# Nanobody design against a PepSY domain-containing protein from Bacillales

Target sequence: MYKKYKKIISEKHAQGIALKRVPGNIQDVDMELEYGVMFYKFYILTEDSKRFKVEVDATSGKILRVKQKKQDD

Starting nanobody, numbered sequentially along the chain: QVQLQESGGGLVQAGGSLRLSCAASGRTSSINLIGWFRQAPGKEREFVATILVGNGILYYTDSVKGRFTISRDNAKNTVYLQMNSLKPDDTAVYYCAAAVANPGGTISLRRPAYWGQGTQVTVSS

All structures and binding effects here are computed predictions; none has been measured.

## Variant 1

Q: Do the CDR3 changes T106V and L109I improve binding over the starting design, our first reference?

A: Yes, an improvement is predicted, and this variant becomes the reference. Val106 trades a hydrogen bond to target Glu34 for packing against it. Ile109 keeps leucine's contacts, including a backbone hydrogen bond to target Met31. Nearby, binder Arg110 and Arg111 gain hydrogen bonds to the backbone of target Met31 and Val29, so CDR3 may sit better along this strand.

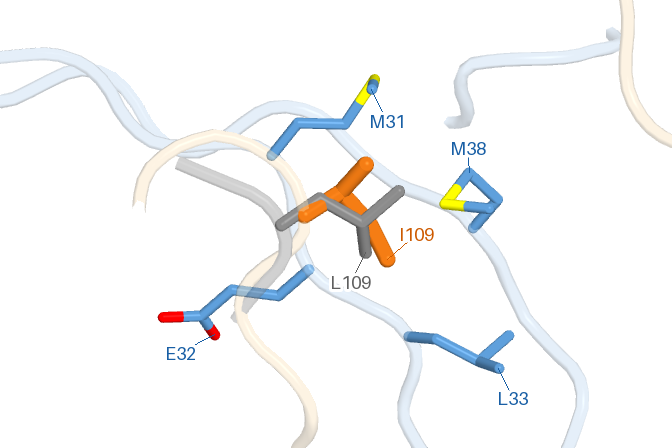
L109I beside target Met31, Glu32, Leu33 and Met38, with the old side chain gray, the new one orange and target residues blue. Dashes in these pictures mark polar contacts in a single prediction; the discussion ignores those that don't recur across predictions.

## Variant 2

Q: How do N55D in CDR2 and G105S in CDR3 alter recognition of the target?

A: Predicted recognition worsens, so the reference stays. Asn55 only grazes target Lys4, and aspartate makes no lasting contact despite its complementary charge. Ser105 merely brushes target Leu33, Glu34 and Tyr35. Binder Ile57 also loses its packing on Lys4, which may contribute.

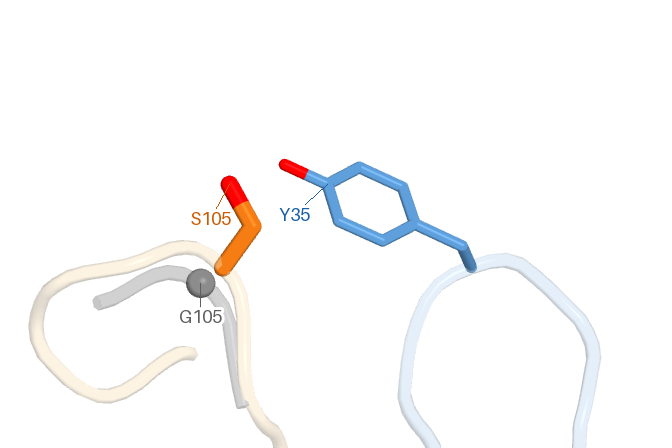
G105S beside target Tyr35.

## Variant 3

Q: Is binding diminished with L58F in CDR2 and S108H in CDR3?

A: No, it is predicted to be about the same, and neither change is kept. Phe58 preserves the backbone hydrogen bonds to target Lys4 and Lys6 and adds packing on Lys4 and Tyr5. His108 hydrogen-bonds to target Glu32, where serine bonded to Asp30. Binder Arg110 loses its backbone bond to Met31, so gains and losses may cancel.

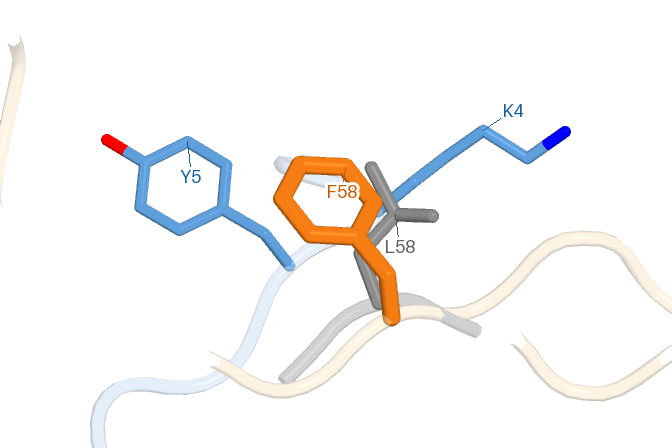
L58F beside target Lys4 and Tyr5.

## Variant 4

Q: Would N32A in CDR1, I57T in CDR2 and R111K in CDR3 hurt how this binder sticks?

A: No, they are predicted to help, and all three enter the reference. Binder position 32 has no stable target contact either way, and Thr57 packs on target Lys4 as isoleucine did. Lys111 keeps the salt bridge to target Asp28 but gives up arginine's bonds to Asp30 and Val29. Binder Ile109 and Arg110 gain packing on target Leu33 and Met31, respectively. A snugger CDR3 is plausible, but no single change can be credited.

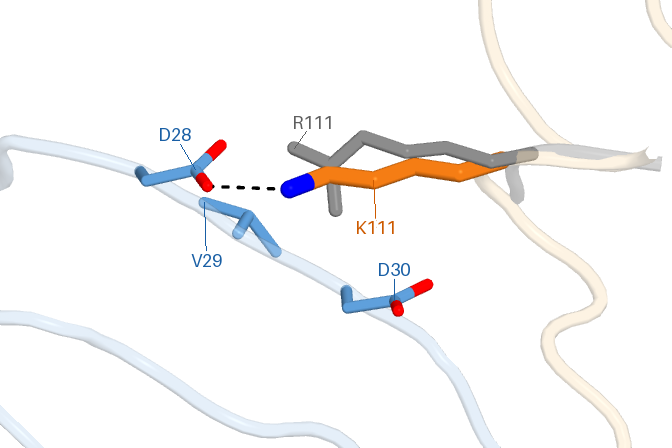
R111K beside target Asp28, Val29 and Asp30.

## Variant 5

Q: If we make L58P, Y59S and S108H, do we lose affinity?

A: Yes, predicted affinity falls steeply, and the reference stands. No reliable bound structure emerges, so we must reason from the old contacts. Proline lacks the amide hydrogen that Leu58 can offer the target's backbone, and serine is too small to copy the packing of CDR2's Tyr59 on target Lys6, Ile8 and Met38. His108, tolerated in variant 3, is a less likely cause.

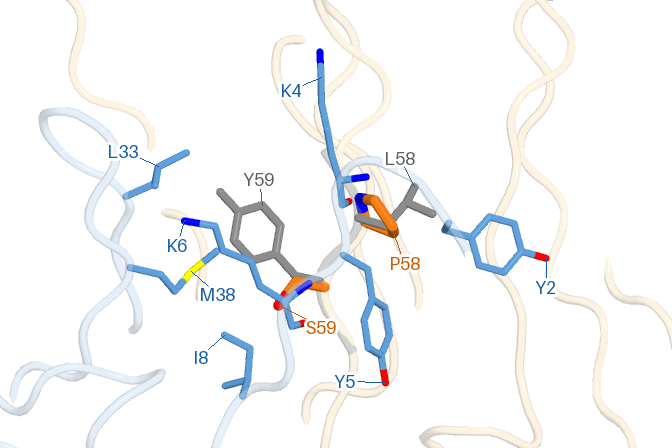
Y59S and L58P superimposed on the earlier design's pose, near target Lys4, Tyr5, Lys6, Ile8 and Met38.

## Variant 6

Q: Is it true that L52Y and Y59H, both in CDR2, would leave binding unaffected?

A: No, predicted binding drops sharply, and both are discarded. The binder cannot be placed with confidence. Leu52 normally rests on target Leu33, where tyrosine may be too bulky, and histidine may be a poorer partner than tyrosine for the greasy target Ile8 and Met38.

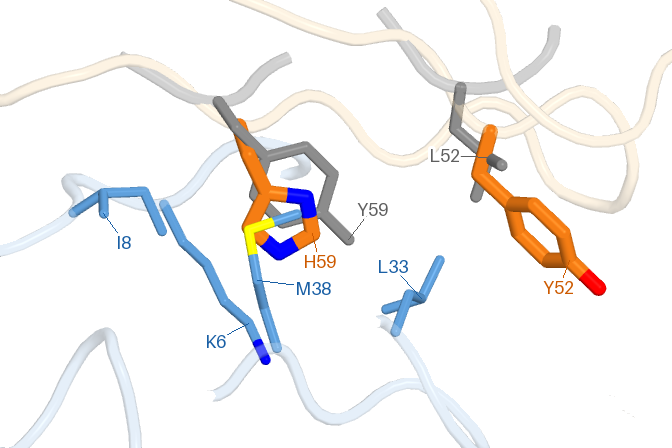
Y59H and L52Y near target Lys6, Ile8, Leu33 and Met38.

## Variant 7

Q: Does the variant with S108N, I109P and K111D represent an improvement?

A: No, a large regression is predicted, so we keep the reference. With no dependable model of the complex, the causes are inferred. Proline at 109 cannot donate a backbone hydrogen bond to target Met31, and Asp111 would bring negative charge toward target Asp28 and Asp30. Asn108 might also disturb serine's bond to Asp30.

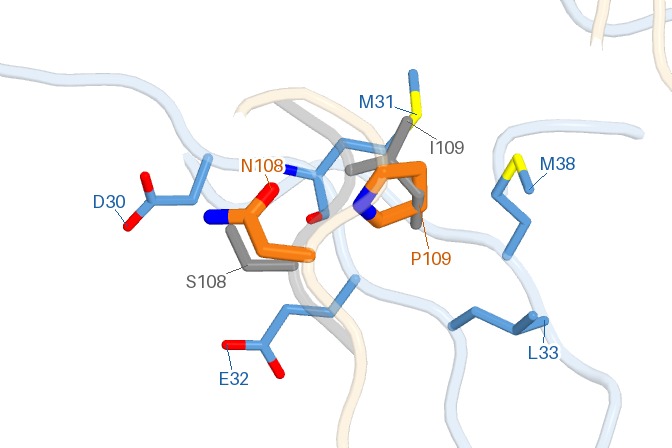
I109P and S108N near target Asp30, Met31, Glu32, Leu33 and Met38.

## Variant 8

Q: How do T57N, S108A and R110K alter the way the binder recognises the target?

A: Recognition is predicted to worsen, and the reference holds. Asn57 hardly reaches target Lys4, and Ala108 has no hydroxyl to bond with target Asp30. Lys110 keeps the salt bridge to Glu11 on the target's helix, but loses arginine's packing on Glu11 and Val29 and its backbone bond to Met31. Arginine may therefore supply shape as well as charge.

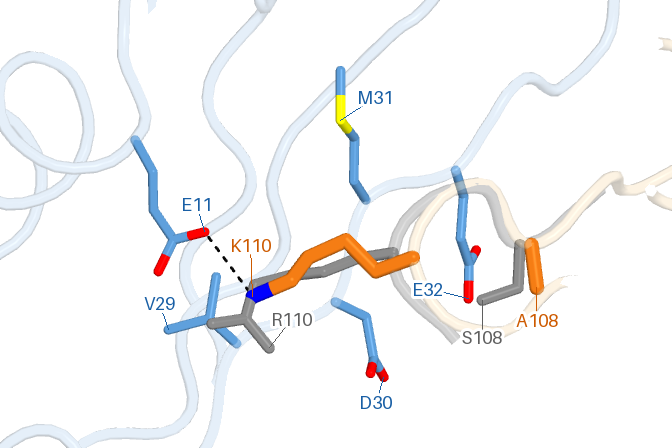
R110K and S108A near target Glu11, Val29, Asp30, Met31 and Glu32.

## Variant 9

Q: Is binding diminished in the variant with Y59D and I107S?

A: Yes, greatly diminished by prediction, and neither change is carried forward. The binding mode becomes uncertain. Aspartate would put a charge against target Ile8 and Met38, while serine shrinks the CDR3 side chain that packs on target Leu33. Lost hydrophobic contact is a plausible cause.

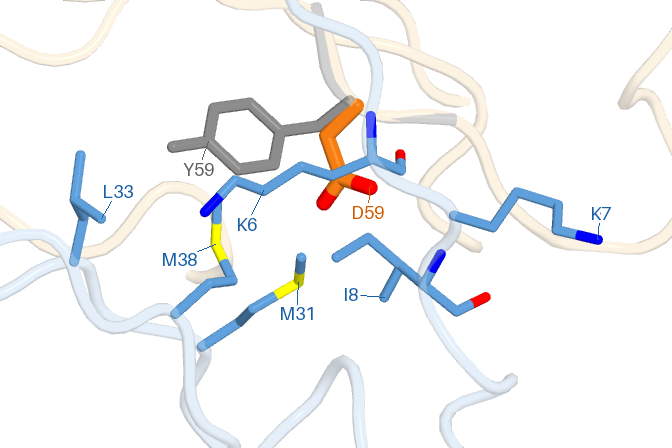
Y59D superimposed on the earlier design's pose, near target Lys6, Ile8, Leu33 and Met38.

## Variant 10

Q: Would T57S and Y59I hurt how this binder sticks?

A: Yes, they are predicted to hurt badly, so the reference remains. No trustworthy docked arrangement results. Serine removes a methyl group from the residue packing on target Lys4, and isoleucine, though hydrophobic, lacks tyrosine's reach across target Lys6, Ile8 and Met38. We cannot tell how the loss divides between them.

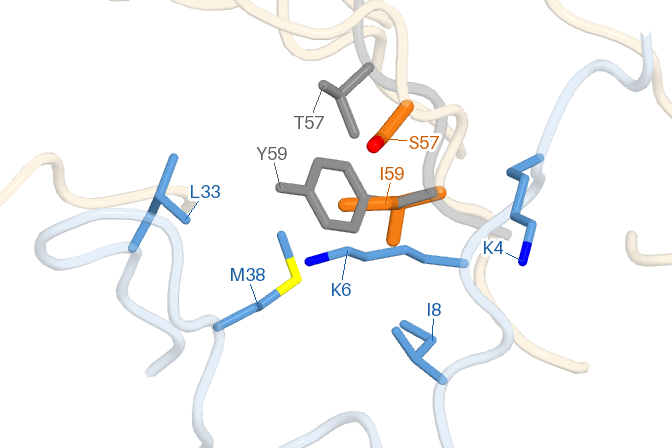
Y59I and T57S near target Lys4, Lys6, Ile8 and Met38.

## Variant 11

Q: If we make I109L and K111R, restoring two starting residues, do we lose affinity?

A: Yes, modelled affinity falls, and the reference is retained. Leu109 still packs on target Met31 and Met38 but leaves Glu32 and Leu33. Arg111 bridges to target Asp28 without packing on Asp30. Between them, binder Arg110 loses its Val29 packing and its backbone bond to Met31, suggesting that its neighbours influence how it sits.

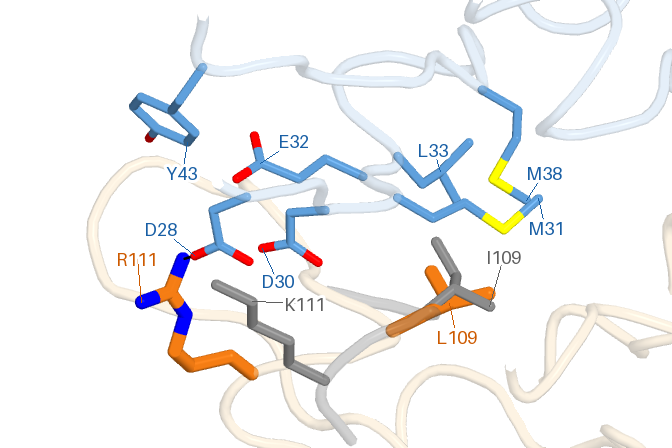
I109L and K111R near target Asp28, Asp30, Met31, Glu32, Leu33 and Met38.

## Variant 12

Q: Is it true that G56H in CDR2 and I107W would leave binding unaffected?

A: No, binding is expected to drop, and both are set aside. His56, like glycine, only skims target Lys4. Trp107 keeps isoleucine's backbone bond and packing with target Leu33. That target residue gains contact with the binder's own Leu33 but loses binder Ile109, so the large ring may rearrange the local packing.

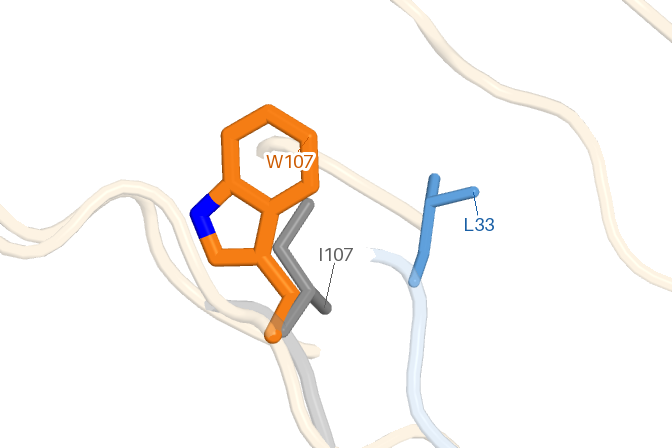
I107W beside target Leu33.

## Variant 13

Q: Do L52E, Y59I and I107R together improve binding?

A: No; predicted binding is neither better nor worse, so the reference stays. Glu52 still packs on target Leu33, and Ile59 holds target Ile8 and Met38 but not Lys6. Arg107 leaves Leu33 for target Glu32, while binder Gly104 and Val106 form new backbone bonds with target Tyr35 and Leu33. This shifted CDR3 pairing may offset the losses. Given variant 10, the effect of Ile59 seems to depend on its companions.

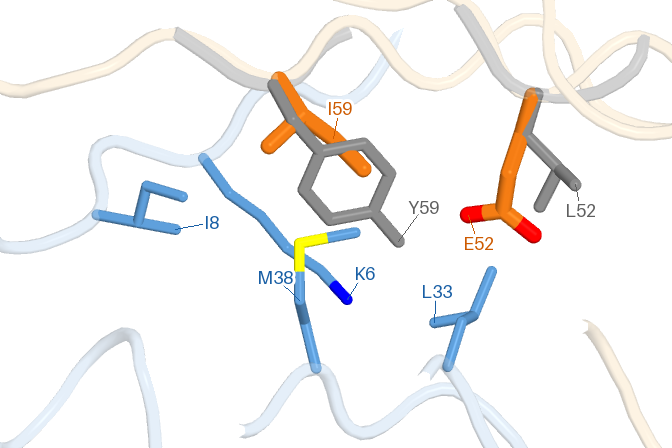
Y59I and L52E near target Lys6, Ile8, Leu33 and Met38.

## Variant 14

Q: How do Y59F and G105L alter recognition of the target?

A: Computed recognition worsens greatly, and neither is adopted. Phe59 keeps tyrosine's packing partners and adds target Leu33, while Leu105 packs on target Tyr35. Only binder Ile109's packing on Leu33 is lost, so the contacts do not explain a drop this large.

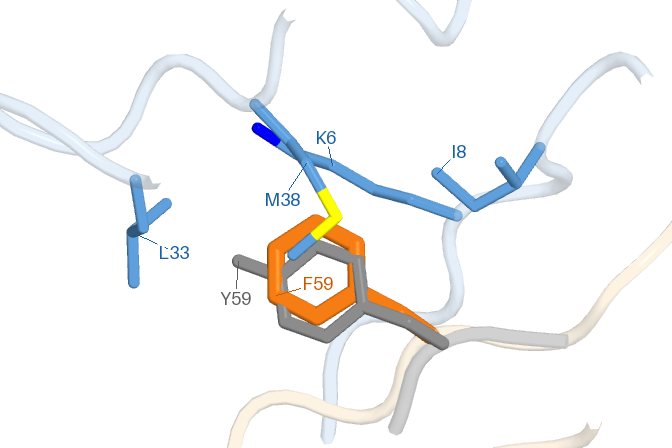
Y59F near target Lys6, Ile8, Leu33 and Met38.

## Variant 15

Q: Is binding diminished with G56R and Y59F?

A: Yes, it is predicted to be diminished, leaving the reference in place. Arg56 only brushes target Tyr2, Lys3 and Lys4, where its positive charge is a poor match. Phe59 extends its packing to target Leu33 and Thr59, and binder Ile109 again loses Leu33. Tyrosine's hydroxyl may matter, but both phenylalanine variants also replace a glycine.

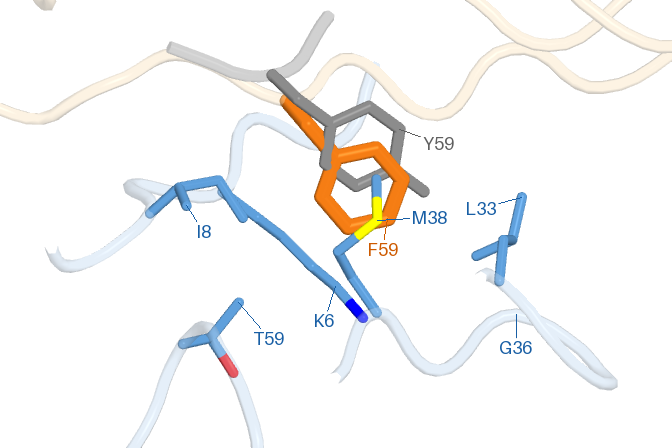
Y59F near target Lys6, Ile8, Leu33, Gly36, Met38 and Thr59.

## Variant 16

Q: Would T57V and V106T hurt how this binder sticks?

A: No, the prediction shows no real effect, and the reference is unchanged. Val57 makes only glancing contact with target Lys4, and Thr106 packs on target Glu32 but not Glu34. Valine and threonine have nearly the same shape, which may matter more than polarity at these positions.

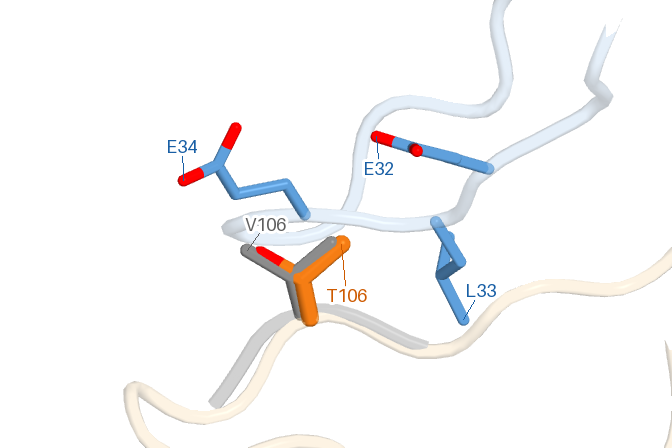
V106T beside target Glu32, Leu33 and Glu34.

## Variant 17

Q: If we make L58I, Y59L and R110D, do we lose affinity?

A: Yes, a large loss is predicted, and all three are dropped. No convincing complex forms. Asp110 would replace the salt bridge to target Glu11 with repulsion, close to target Asp30 as well. Leu59 removes the ring lying on target Lys6, Ile8 and Met38, and Ile58 reshapes a residue paired with the target's backbone. Any of these could contribute.

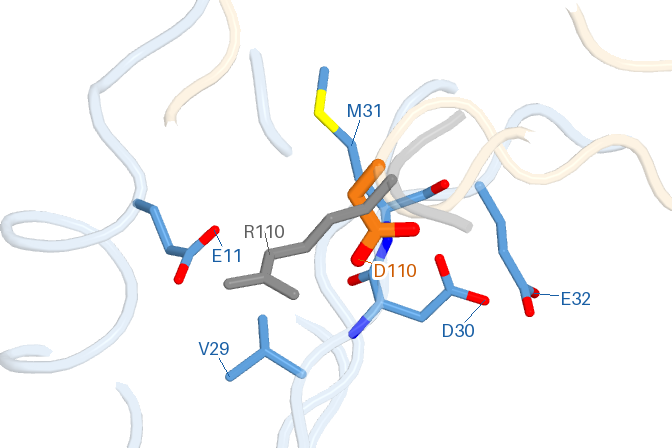
R110D superimposed on the earlier design's pose, near target Glu11, Val29, Asp30 and Met31.

## Variant 18

Q: Is it true that I109L and K111N would leave binding unaffected?

A: No, predicted binding drops, so we stay with the reference. Neutral Asn111 swaps the salt bridge to target Asp28 for a hydrogen bond to Asp30. Leu109 loses target Leu33, and binder Arg110 loses the same Val29 and Met31 contacts as in variant 11. Leucine is common to both, so it may be what unsettles its neighbour.

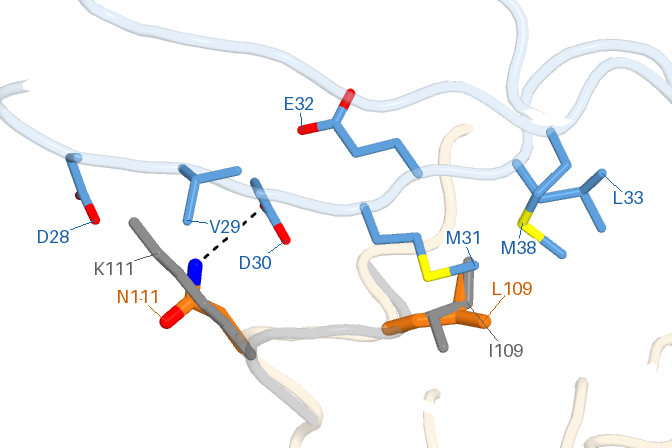
I109L and K111N near target Asp28, Val29, Asp30, Met31, Leu33 and Met38.

## Variant 19

Q: Do the CDR3 changes N102T and I109A represent an improvement in binding?

A: Yes, an improvement is predicted, and this variant becomes the reference. Position 102 has no stable target contact before or after. Ala109 gives up target Glu32 and Leu33 but keeps its backbone bond to Met31 and its packing on Met31 and Met38. Fewer contacts do not explain a gain, though a small side chain may let the backbones pair comfortably, or Thr102 may help shape the loop.

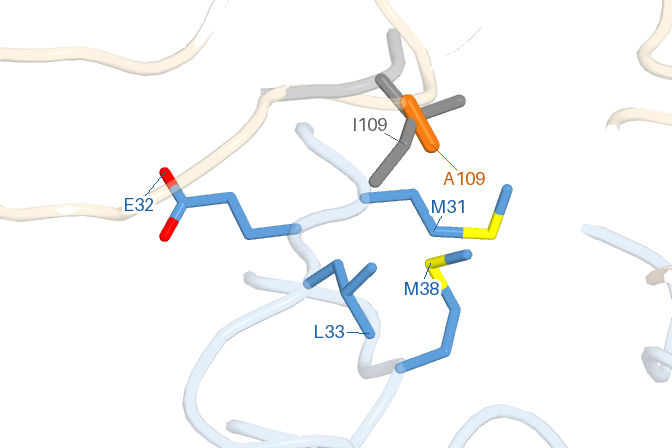
I109A beside target Met31, Glu32, Leu33 and Met38.

## The final design and what the target wants

Variant 19 is the best overall, differing from the start by N32A, I57T, N102T, T106V, L109A and R111K. It is predicted to bind far better than the starting nanobody, with moderate confidence in the modelled interface.

Final sequence: QVQLQESGGGLVQAGGSLRLSCAASGRTSSIALIGWFRQAPGKEREFVATILVGNGTLYYTDSVKGRFTISRDNAKNTVYLQMNSLKPDDTAVYYCAAAVATPGGVISARKPAYWGQGTQVTVSS

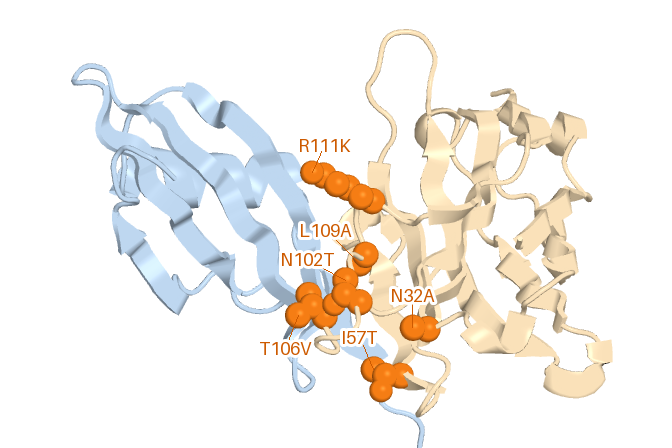
The whole final complex, with the target pale blue, the binder pale orange and side chains that differ from the start as orange spheres.

The predictions favor a binder that pairs its backbone with two stretches of the target. Binder Leu58 and framework residues Tyr60 and Asp62 bond to target Lys4, Lys6 and Ile8, while binder Ile107, Ala109 and Arg110 bond to target Leu33 and Met31. Both variants that put proline into these segments fare far worse.

The favored designs also cover target Ile8, Met31, Leu33 and Met38 with binder Phe47, Leu52, Tyr59, Ile107 and a compact hydrophobic residue at 109, alanine or isoleucine rather than leucine. Tyrosine is the safest choice at 59: every variant replacing it loses ground except one with a shifted CDR3. Threonine or valine appears to suit 57 and 106.

Toward the target's acidic residues, the predictions favor Arg110 for Glu11, Lys111 for Asp28 and a hydrogen-bonding side chain at 108, such as serine for Asp30. They disfavor variants with negative charge at 110 or 111, tryptophan at 107, or replacements for binder Gly56 and Gly105. Since changes were always made together, each of these preferences remains an inference.